A binder at this site had to fit a surface of mixed chemistry: the end of a helix running into a glycine loop, an adjoining patch of aromatic and aliphatic side chains, and long, flexible lysines and an arginine around them. Covering the nonpolar parts meant also accommodating backbone and charged groups that would otherwise be in water. The target was a bacterial DUF302 domain-containing protein, and the binder was a helical minibinder of 93 residues.

Target sequence: MEPIYTVTTTKSFDEAVKSVEEQTKASGFRVLYIHDVQATLAEKNFKIEPLKILEVCNAKFASNALDIDLVVSLLMPCKINVYSSEGKTLISTIRPTSLASIFNKEEIKTFAEDVEKILINIIDQSH

Starting binder sequence: NMLKELARATMADTADFLEEYVEDEADLDEFLNIPYDFNLNPDNDDKQIQALYNIVDALKRIRKKRLSKAHKAKLQAFIKLFDKLAKEIKASQ

In silico complex, binder last:
Amino acid sequence: MEPIYTVTTTKSFDEAVKSVEEQTKASGFRVLYIHDVQATLAEKNFKIEPLKILEVCNAKFASNALDIDLVVSLLMPCKINVYSSEGKTLISTIRPTSLASIFNKEEIKTFAEDVEKILINIIDQSH
Amino acid sequence: NMLKELARATMADTADFLEEYVEDEADLDEFLNIPYDFNLNPDNDDKQIQALYNIVDALKRIRKKRLSKAHKAKLQAFIKLFDKLAKEIKASQ
Repeated sequence: MEPIYTVTTTKSFDEAVKSVEEQTKASGFRVLYIHDVQATLAEKNFKIEPLKILEVCNAKFASNALDIDLVVSLLMPCKINVYSSEGKTLISTIRPTSLASIFNKEEIKTFAEDVEKILINIIDQSH
Repeated sequence: NMLKELARATMADTADFLEEYVEDEADLDEFLNIPYDFNLNPDNDDKQIQALYNIVDALKRIRKKRLSKAHKAKLQAFIKLFDKLAKEIKASQ
């Protein structure tokens, strides 16, 4: 299975970001922070196409993950990226199961599978 | 399922309202645990119906807090919609 999940959308960049925010909240997650990478780099005289990194989390998810092992904190918060490339808007995340594989623990893998389904649904409902 | 999509959209609208107008961030976090549980159980209608009733109960508790009359009315509208959605999903079983 590919470690990165990506979809292309017919929505504009701004519409896609708004959709991801809405679907995140509909799934019981907070959008903790949105990094406007294009704007940040433009302030430093670097030019890129639009890119936003959305940090998303849920308190119950976080508590459950940390109860397994505090080292899981290295994987948090989950991120969903929206970016423009070659005239297309893309929505992407790294699969929690791919990140969790580095810990080699079955409990972490099972937990990551459950959260991954929610993240993939957020992305699928946003495209 | 259109009823479940409407429920999820209403959950997002409710989260936006709580984030903007309810002072205690713990209330938003406690609320969001219920949509989280709802989305973990996409194929279990009984658990999803119970989550919707749990939302109704959570919003009733929040409505008792110090809020403007207009904000309490908005919460009541959300409460009515979630209650209706729970009943409609149950009726479609």

All the structures and binding effects here came from computation, and none was measured. Each variant was built on the running best, which at first was the starting design.

The first variant was L6Q+L28E. Binder Leu6, in helix 1, had no lasting contact with the target, while Leu28, in helix 2, lay against target Arg30. With both swaps applied, predicted binding was greatly reduced. No reliable bound arrangement emerged, so there were no new contacts to read. A glutamate near an arginine looks attractive, but the leucine may have supplied useful nonpolar cover, and this pair could not separate the two swaps.

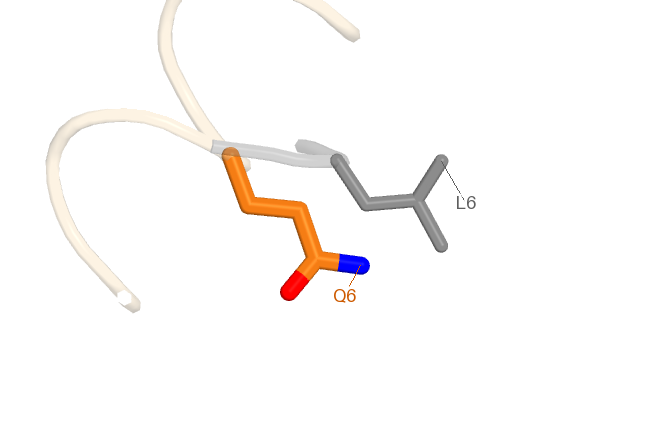
The L6Q swap laid onto the earlier design's pose, with the old side chain gray and the new one orange; target residues, blue in these close-ups, are here too distant to be drawn. Dashes in these pictures mark polar contacts in a single prediction; only those that persist from model to model count as bonds in the text.

P35V replaced a helix 2 proline that only grazed target Ala26, Ser27 and Gly28. Set against the running best, this variant was predicted to be a much weaker binder. It could not be placed on the target with confidence, and the contacts therefore offered no explanation.

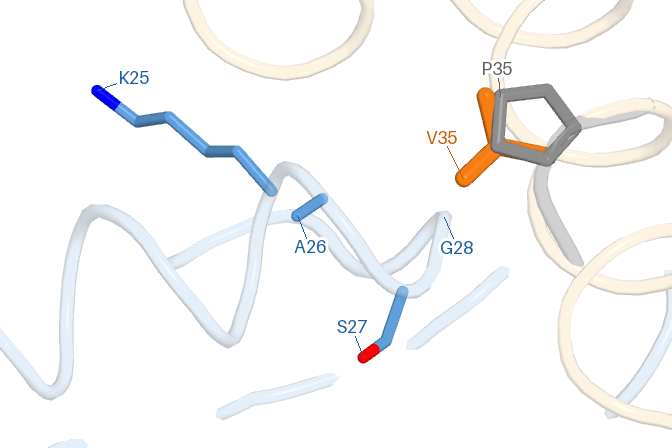
P35V laid onto the earlier design's pose, beside target Lys25, Ala26, Ser27 and Gly28.

F82L shrank a helix 4 phenylalanine that had no regular partner on the target. What it did to modelled binding was reduce it sharply, leaving the complex poorly defined. The ring may have supported the binder's own fold, although that was only an inference.

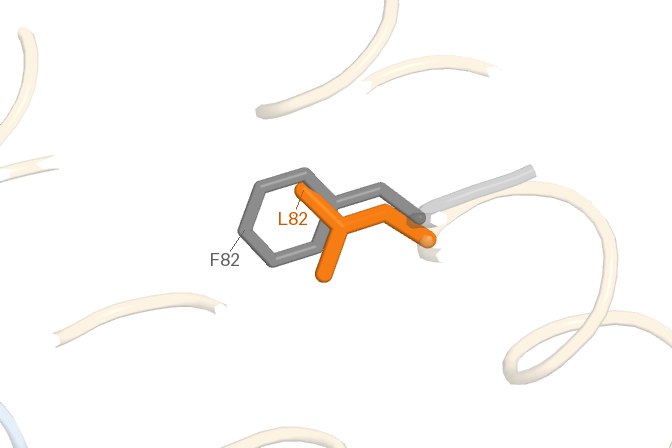
F82L, with no target residue near enough to be drawn.

L81K put a charge at the neighbouring position, where the leucine also made no steady contact with the target. The predicted effect was that binding got stronger, and L81K was carried forward. The lysine did not engage the target either, and binder Asp29 lost its contact with target Ala59, neither of which explained the gain. Perhaps a polar side chain suited this part of helix 4 better.

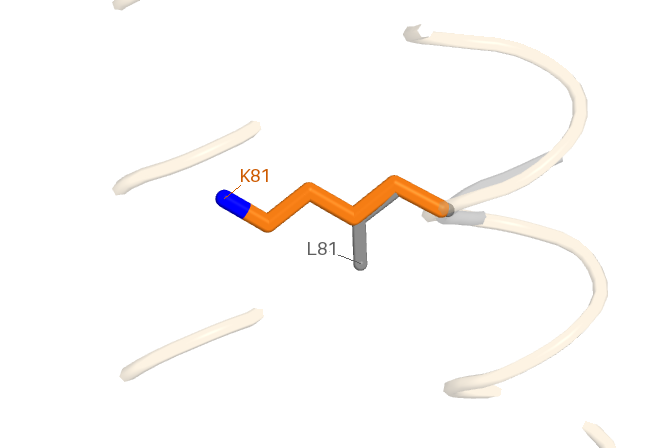
L81K, with no target residue within drawing range.

M11F introduced a ring in helix 1 where the methionine had just brushed target Ala26. With it applied to the L81K design, computed binding was much reduced. The binder no longer had a well-defined position on the target. A rigid ring is harder to accommodate than a flexible methionine, and it may not have fitted these particular surroundings.

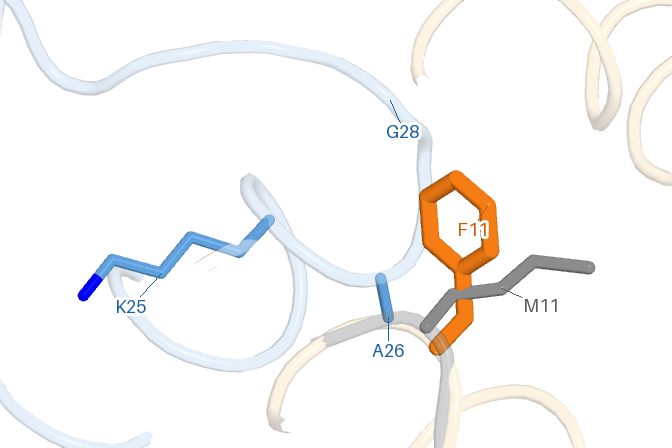
M11F, with target Lys25, Ala26 and Gly28.

R8H+N39A altered two polar contacts. Binder Arg8 had hydrogen-bonded to target Gln23 and Ser27 and rested on Ala26, while binder Asn39 had bonded to the Ala26 backbone and touched Ser27. Against the running best, the variant was a far weaker binder in the prediction. His8 made a hydrogen bond to the Ala26 backbone, Ala39 touched target Ser27 and Ile118, and binder Ala12 left target Lys25. The shorter side chains probably could not rebuild the polar network around the target's helix end, though the cost of each was unresolved.

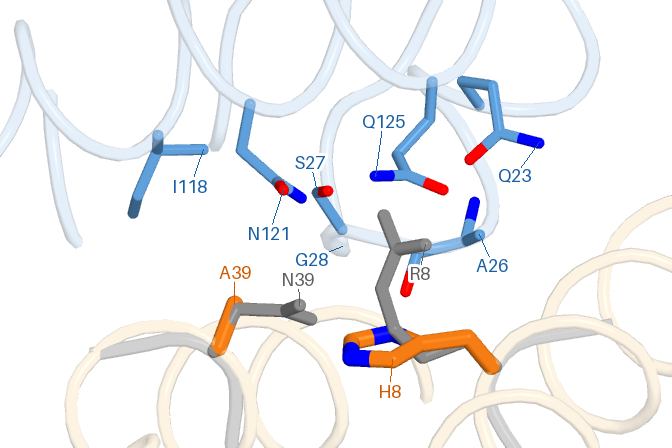
R8H+N39A, with target Gln23, Ala26, Ser27, Gly28 and Ile118 among the residues drawn.

L28F+Y36H changed the leucine on target Arg30 and a tyrosine that reached across target Phe29, Asn58, Lys60, Phe61 and Ile118. What the pair did to predicted binding was reduce it greatly. Phe28 stayed on Arg30, but of the tyrosine's partners His36 kept only Phe61 and Ile118, adding a hydrogen bond from its backbone to that of target Ser27. Binder Pro35 settled onto Ser27 and Gly28. Meanwhile target Lys25 lost binder Ala12 and a salt bridge from Glu19, and target Lys60 lost its bridge from binder Asp37. Poorer filling of the hydrophobic patch by histidine seemed the likelier cause, but it was not tested alone.

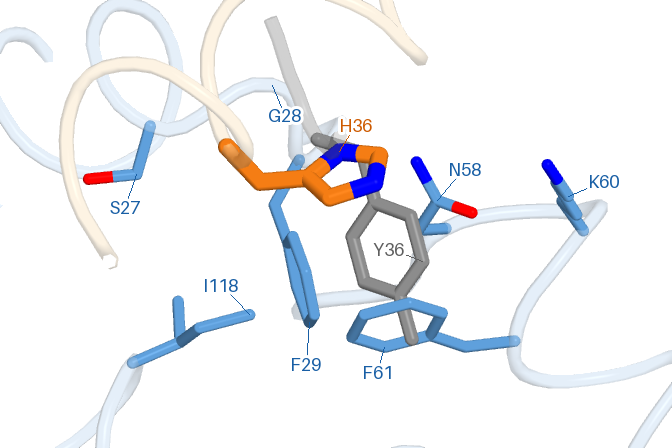
Y36H, with target Phe29, Asn58, Lys60, Phe61 and Ile118 among the residues drawn.

N33W enlarged a helix 2 asparagine that sat against target Lys60. The expected effect was that binding got much weaker. The tryptophan covered target Asn58, Lys60 and Phe61, while binder Tyr36 lost Asn58 and Lys60. At target Lys25, binder Asp16 made closer contact and the Glu19 salt bridge disappeared. The indole seemed to compete for surface that the tyrosine already used.

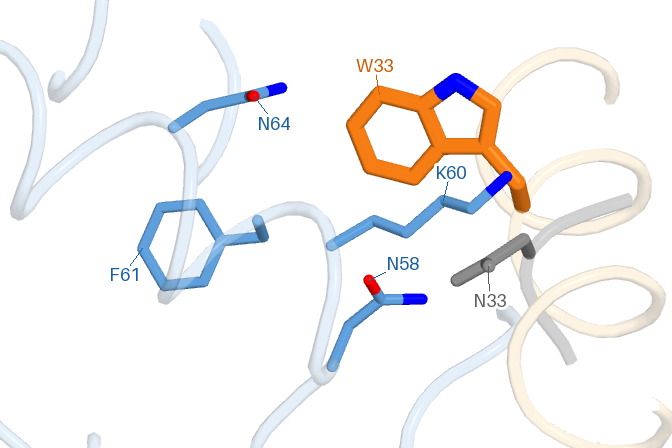
N33W, with target Asn58, Lys60, Phe61 and Asn64.

D16L+L40A replaced an aspartate salt-bridged to target Lys25 and a leucine lying on target Asp114 and Ile118. With these applied, modelled binding fell steeply. Leu16 hardly reached Lys25 and Ala40 had no lasting target contact, although binder Asp29 regained target Ala59. A charge pair and a nonpolar contact had gone together, and either loss could have mattered.

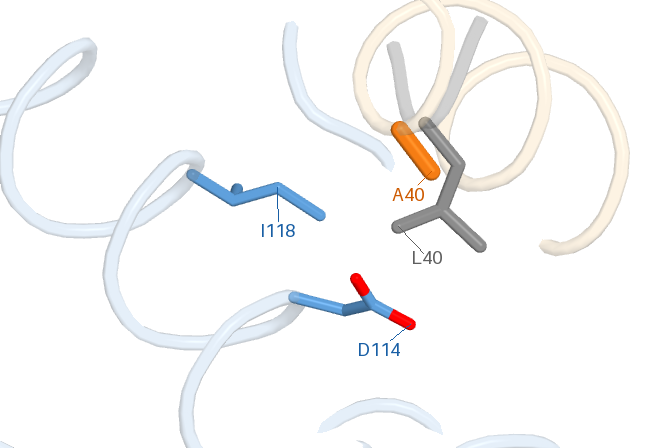
L40A, with target Asp114 and Ile118.

M11F+P35V combined two earlier swaps, at residues that had only skimmed the target: Met11 at Ala26, and Pro35 along Ala26, Ser27 and Gly28. Set against the running best, this variant was predicted to be a stronger binder, and both swaps were carried forward with L81K. Phe11 now rested on Ala26, and Val35 on Ser27 and Gly28. Binder Asn39 gained a hydrogen bond to the Ser27 backbone, while binder Ala12 lost target Lys25.

Small target residues let nonpolar side chains come close to the backbone, which plausibly favoured this fit. Yet each swap had fared very badly without the other, P35V on the starting design and M11F on the L81K design. The two may have allowed helices 1 and 2 to settle together in a way that neither permitted separately.

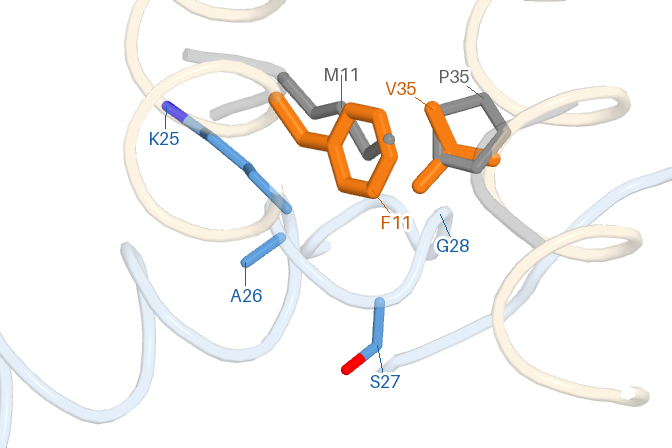
M11F+P35V, with target Lys25, Ala26, Ser27 and Gly28.

L28Y put a tyrosine in place of the leucine against target Arg30. What it did to computed binding, relative to the new running best, was essentially nothing, and it was not kept. Tyr28 lay on the same arginine, suggesting that a ring and an aliphatic chain could provide similar cover.

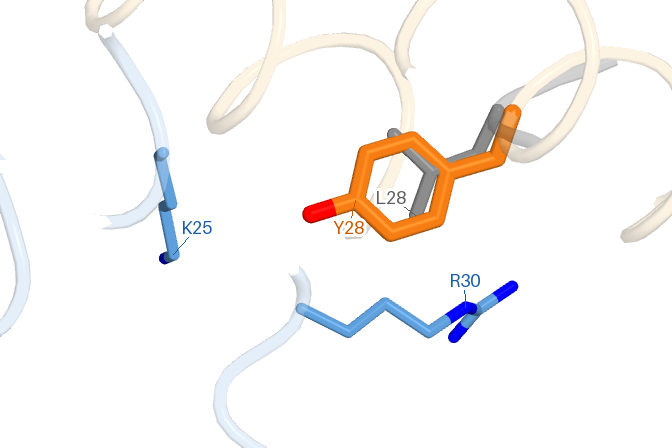
L28Y, with target Lys25 and Arg30.

D16S exchanged the aspartate paired with target Lys25 for a small neutral residue. The predicted effect was that binding got neither stronger nor weaker, so Asp16 stayed. Serine hydrogen-bonded to the lysine instead. A polar partner was apparently sufficient here, perhaps because binder Glu19 still supplied a countercharge.

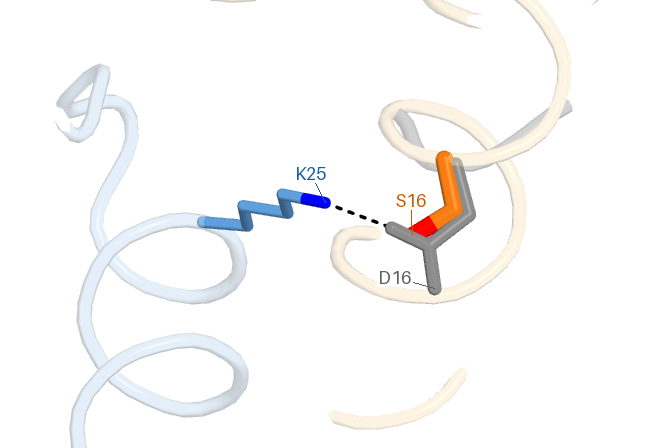
D16S, with target Lys25.

D16S+L28Y changed the partners of target Lys25 and Arg30 together. With both applied, modelled binding was maintained, and the running best stood. Ser16 again bonded to Lys25 and Tyr28 covered Arg30, while binder Ala12 picked up a contact with target Glu22. These two swaps showed no sign of helping each other.

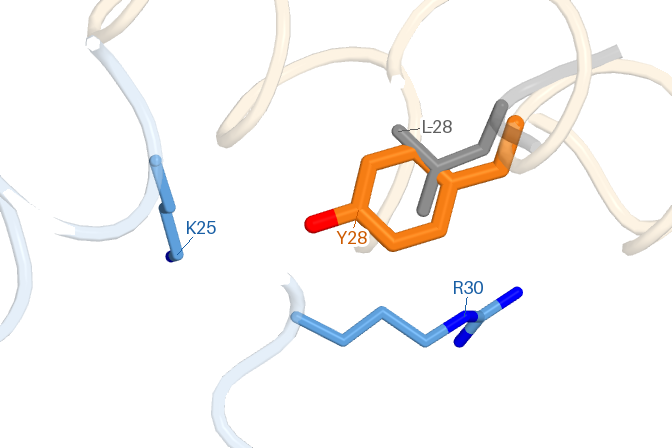
L28Y in the double variant, with target Lys25 and Arg30.

E19K reversed the charge of the helix 1 glutamate that formed a salt bridge with target Lys25. Compared with the running best, the variant was predicted to be a weaker binder. The bridge was gone, and Lys19 sat near the positive charge of target Arg30. Lost attraction and added repulsion probably both contributed.

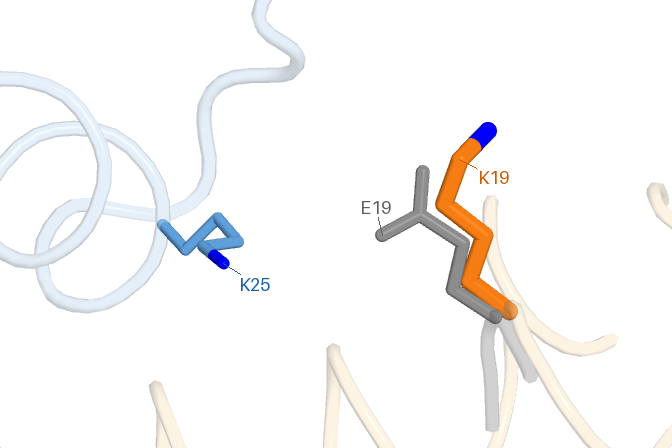
E19K, with target Lys25.

A12K lengthened a helix 1 alanine tucked against target Ala26. What this did to expected binding was reduce it. The lysine lay against target Glu22 instead, without forming a salt bridge. A methyl group presumably suited the close approach to Ala26 better than a long, charged chain.

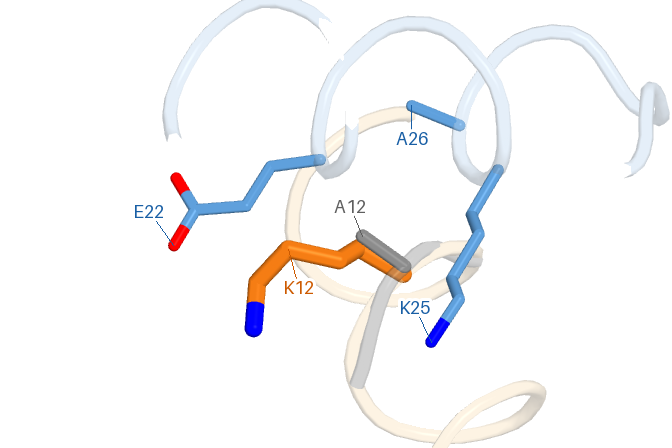
A12K, with target Glu22, Lys25 and Ala26.

L6Q+A26D changed Leu6 and the binder's own Ala26, neither of which had a steady target contact. The computed effect was that binding stayed about the same, and neither swap was kept. The new residues also stayed clear of the target. This tolerance of Gln6 pointed towards L28E as the trouble in the first variant, though the background and the accompanying swap differed.

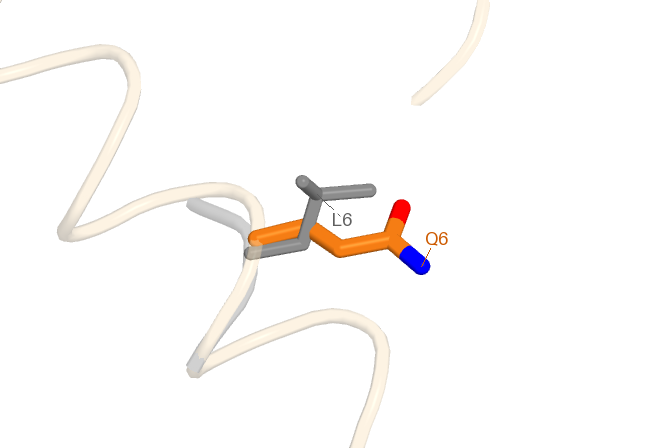
L6Q, with no target residue close enough to appear.

E19V+L32I replaced the glutamate bridged to target Lys25 and a leucine lying across target Gly28 and Arg30. With the pair applied, predicted binding was greatly reduced. Val19 made no lasting target contact, whereas Ile32 kept the leucine's partners. Further along helix 2, binder Asn33 lost its hydrogen bond to the backbone of target Lys60, and Tyr36 lost touch with that lysine. Isoleucine branches nearer the backbone and may have shifted the helix, but its effect could not be separated from the missing salt bridge.

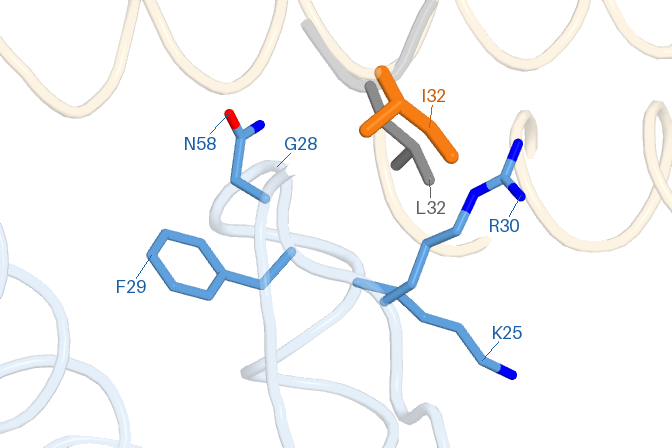
L32I, with target Lys25, Gly28, Phe29, Arg30 and Asn58.

F11M+L40I restored methionine where the ring met target Ala26, and changed the branching of the leucine on target Asp114 and Ile118. Set against the running best, the variant was modelled as a weaker binder. Met11 only grazed Ala26, and Ile40 only grazed Ile118. Binder Tyr36 also lost target Lys60 and Phe61, and binder Asn39 lost its bond to the Ser27 backbone. Looser contact at either swapped position could have spread across the interface.

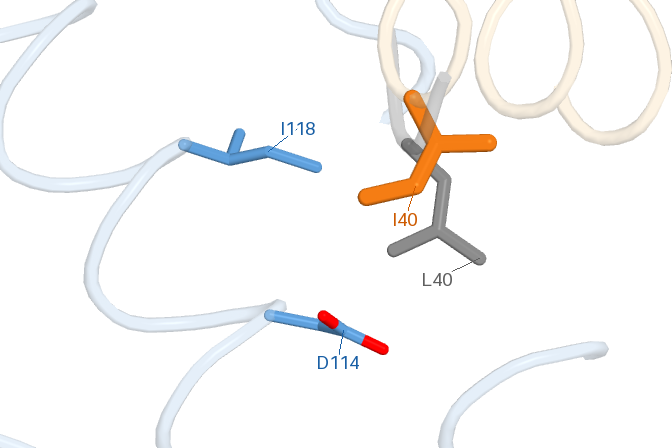
L40I, with target Asp114 and Ile118.

E5Q+L28Y neutralised a helix 1 glutamate with no regular target partner and again replaced the leucine on target Arg30. The expected effect was that binding got neither stronger nor weaker, so the running best was unchanged. Gln5 formed a hydrogen bond to target Gln125, and Tyr28 stayed on Arg30. The new bond may have done little more than replace bonds to water.

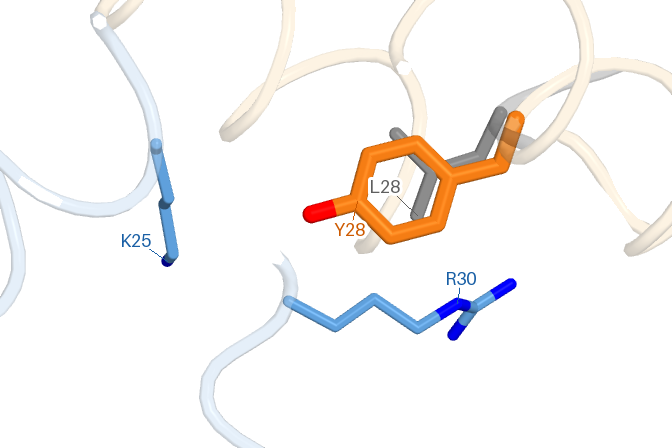
L28Y in the variant that also carries E5Q, with target Lys25 and Arg30.

The best design overall carried M11F+P35V+L81K. It was predicted to bind far better than the starting design, with a confidently modelled interface.

Final binder sequence: NMLKELARATFADTADFLEEYVEDEADLDEFLNIVYDFNLNPDNDDKQIQALYNIVDALKRIRKKRLSKAHKAKLQAFIKKFDKLAKEIKASQ

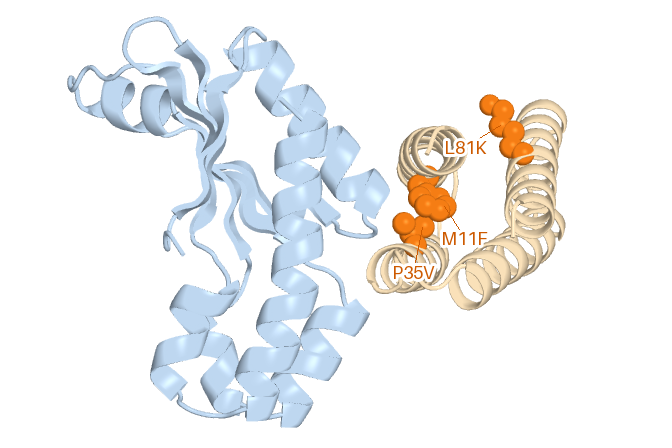
The whole final complex, with the target pale blue, the binder pale orange and the side chains that differ from the start shown as orange spheres.

The predictions favoured a binder that fitted helices 1 and 2 closely around target Ala26, Ser27 and Gly28. That meant phenylalanine at binder position 11 together with valine at 35, a small residue at 12, and the hydrogen bonds of Arg8 and Asn39. On the adjoining hydrophobic patch, they favoured binder Tyr36 spanning target Phe29, Phe61 and Ile118, with Leu40 beside it and a modest polar residue at 33 leaving it room.

Around this centre, the favoured designs met the target's positive charges with acids: binder Asp16 and Glu19 at Lys25, Glu25 and Asp29 at Arg30, and Asp37 at Lys60, although those at 25, 29 and 37 were never varied. Serine served equally well at 16. Target Arg30 was also covered by binder Leu32 and by either leucine or tyrosine at 28. Away from the interface, lysine at 81 and phenylalanine at 82 were preferred.

The predictions argued against lysine at 12 or 19, tryptophan at 33, and introducing Phe11 or Val35 alone. Less certainly, because the swaps came in pairs, they argued against an acid at 28, nonpolar residues at 16 or 19, smaller side chains at 8, 36, 39 or 40, and isoleucine in place of Leu32 or Leu40. Extra contacts with target Glu22 or Gln125 brought no predicted gain.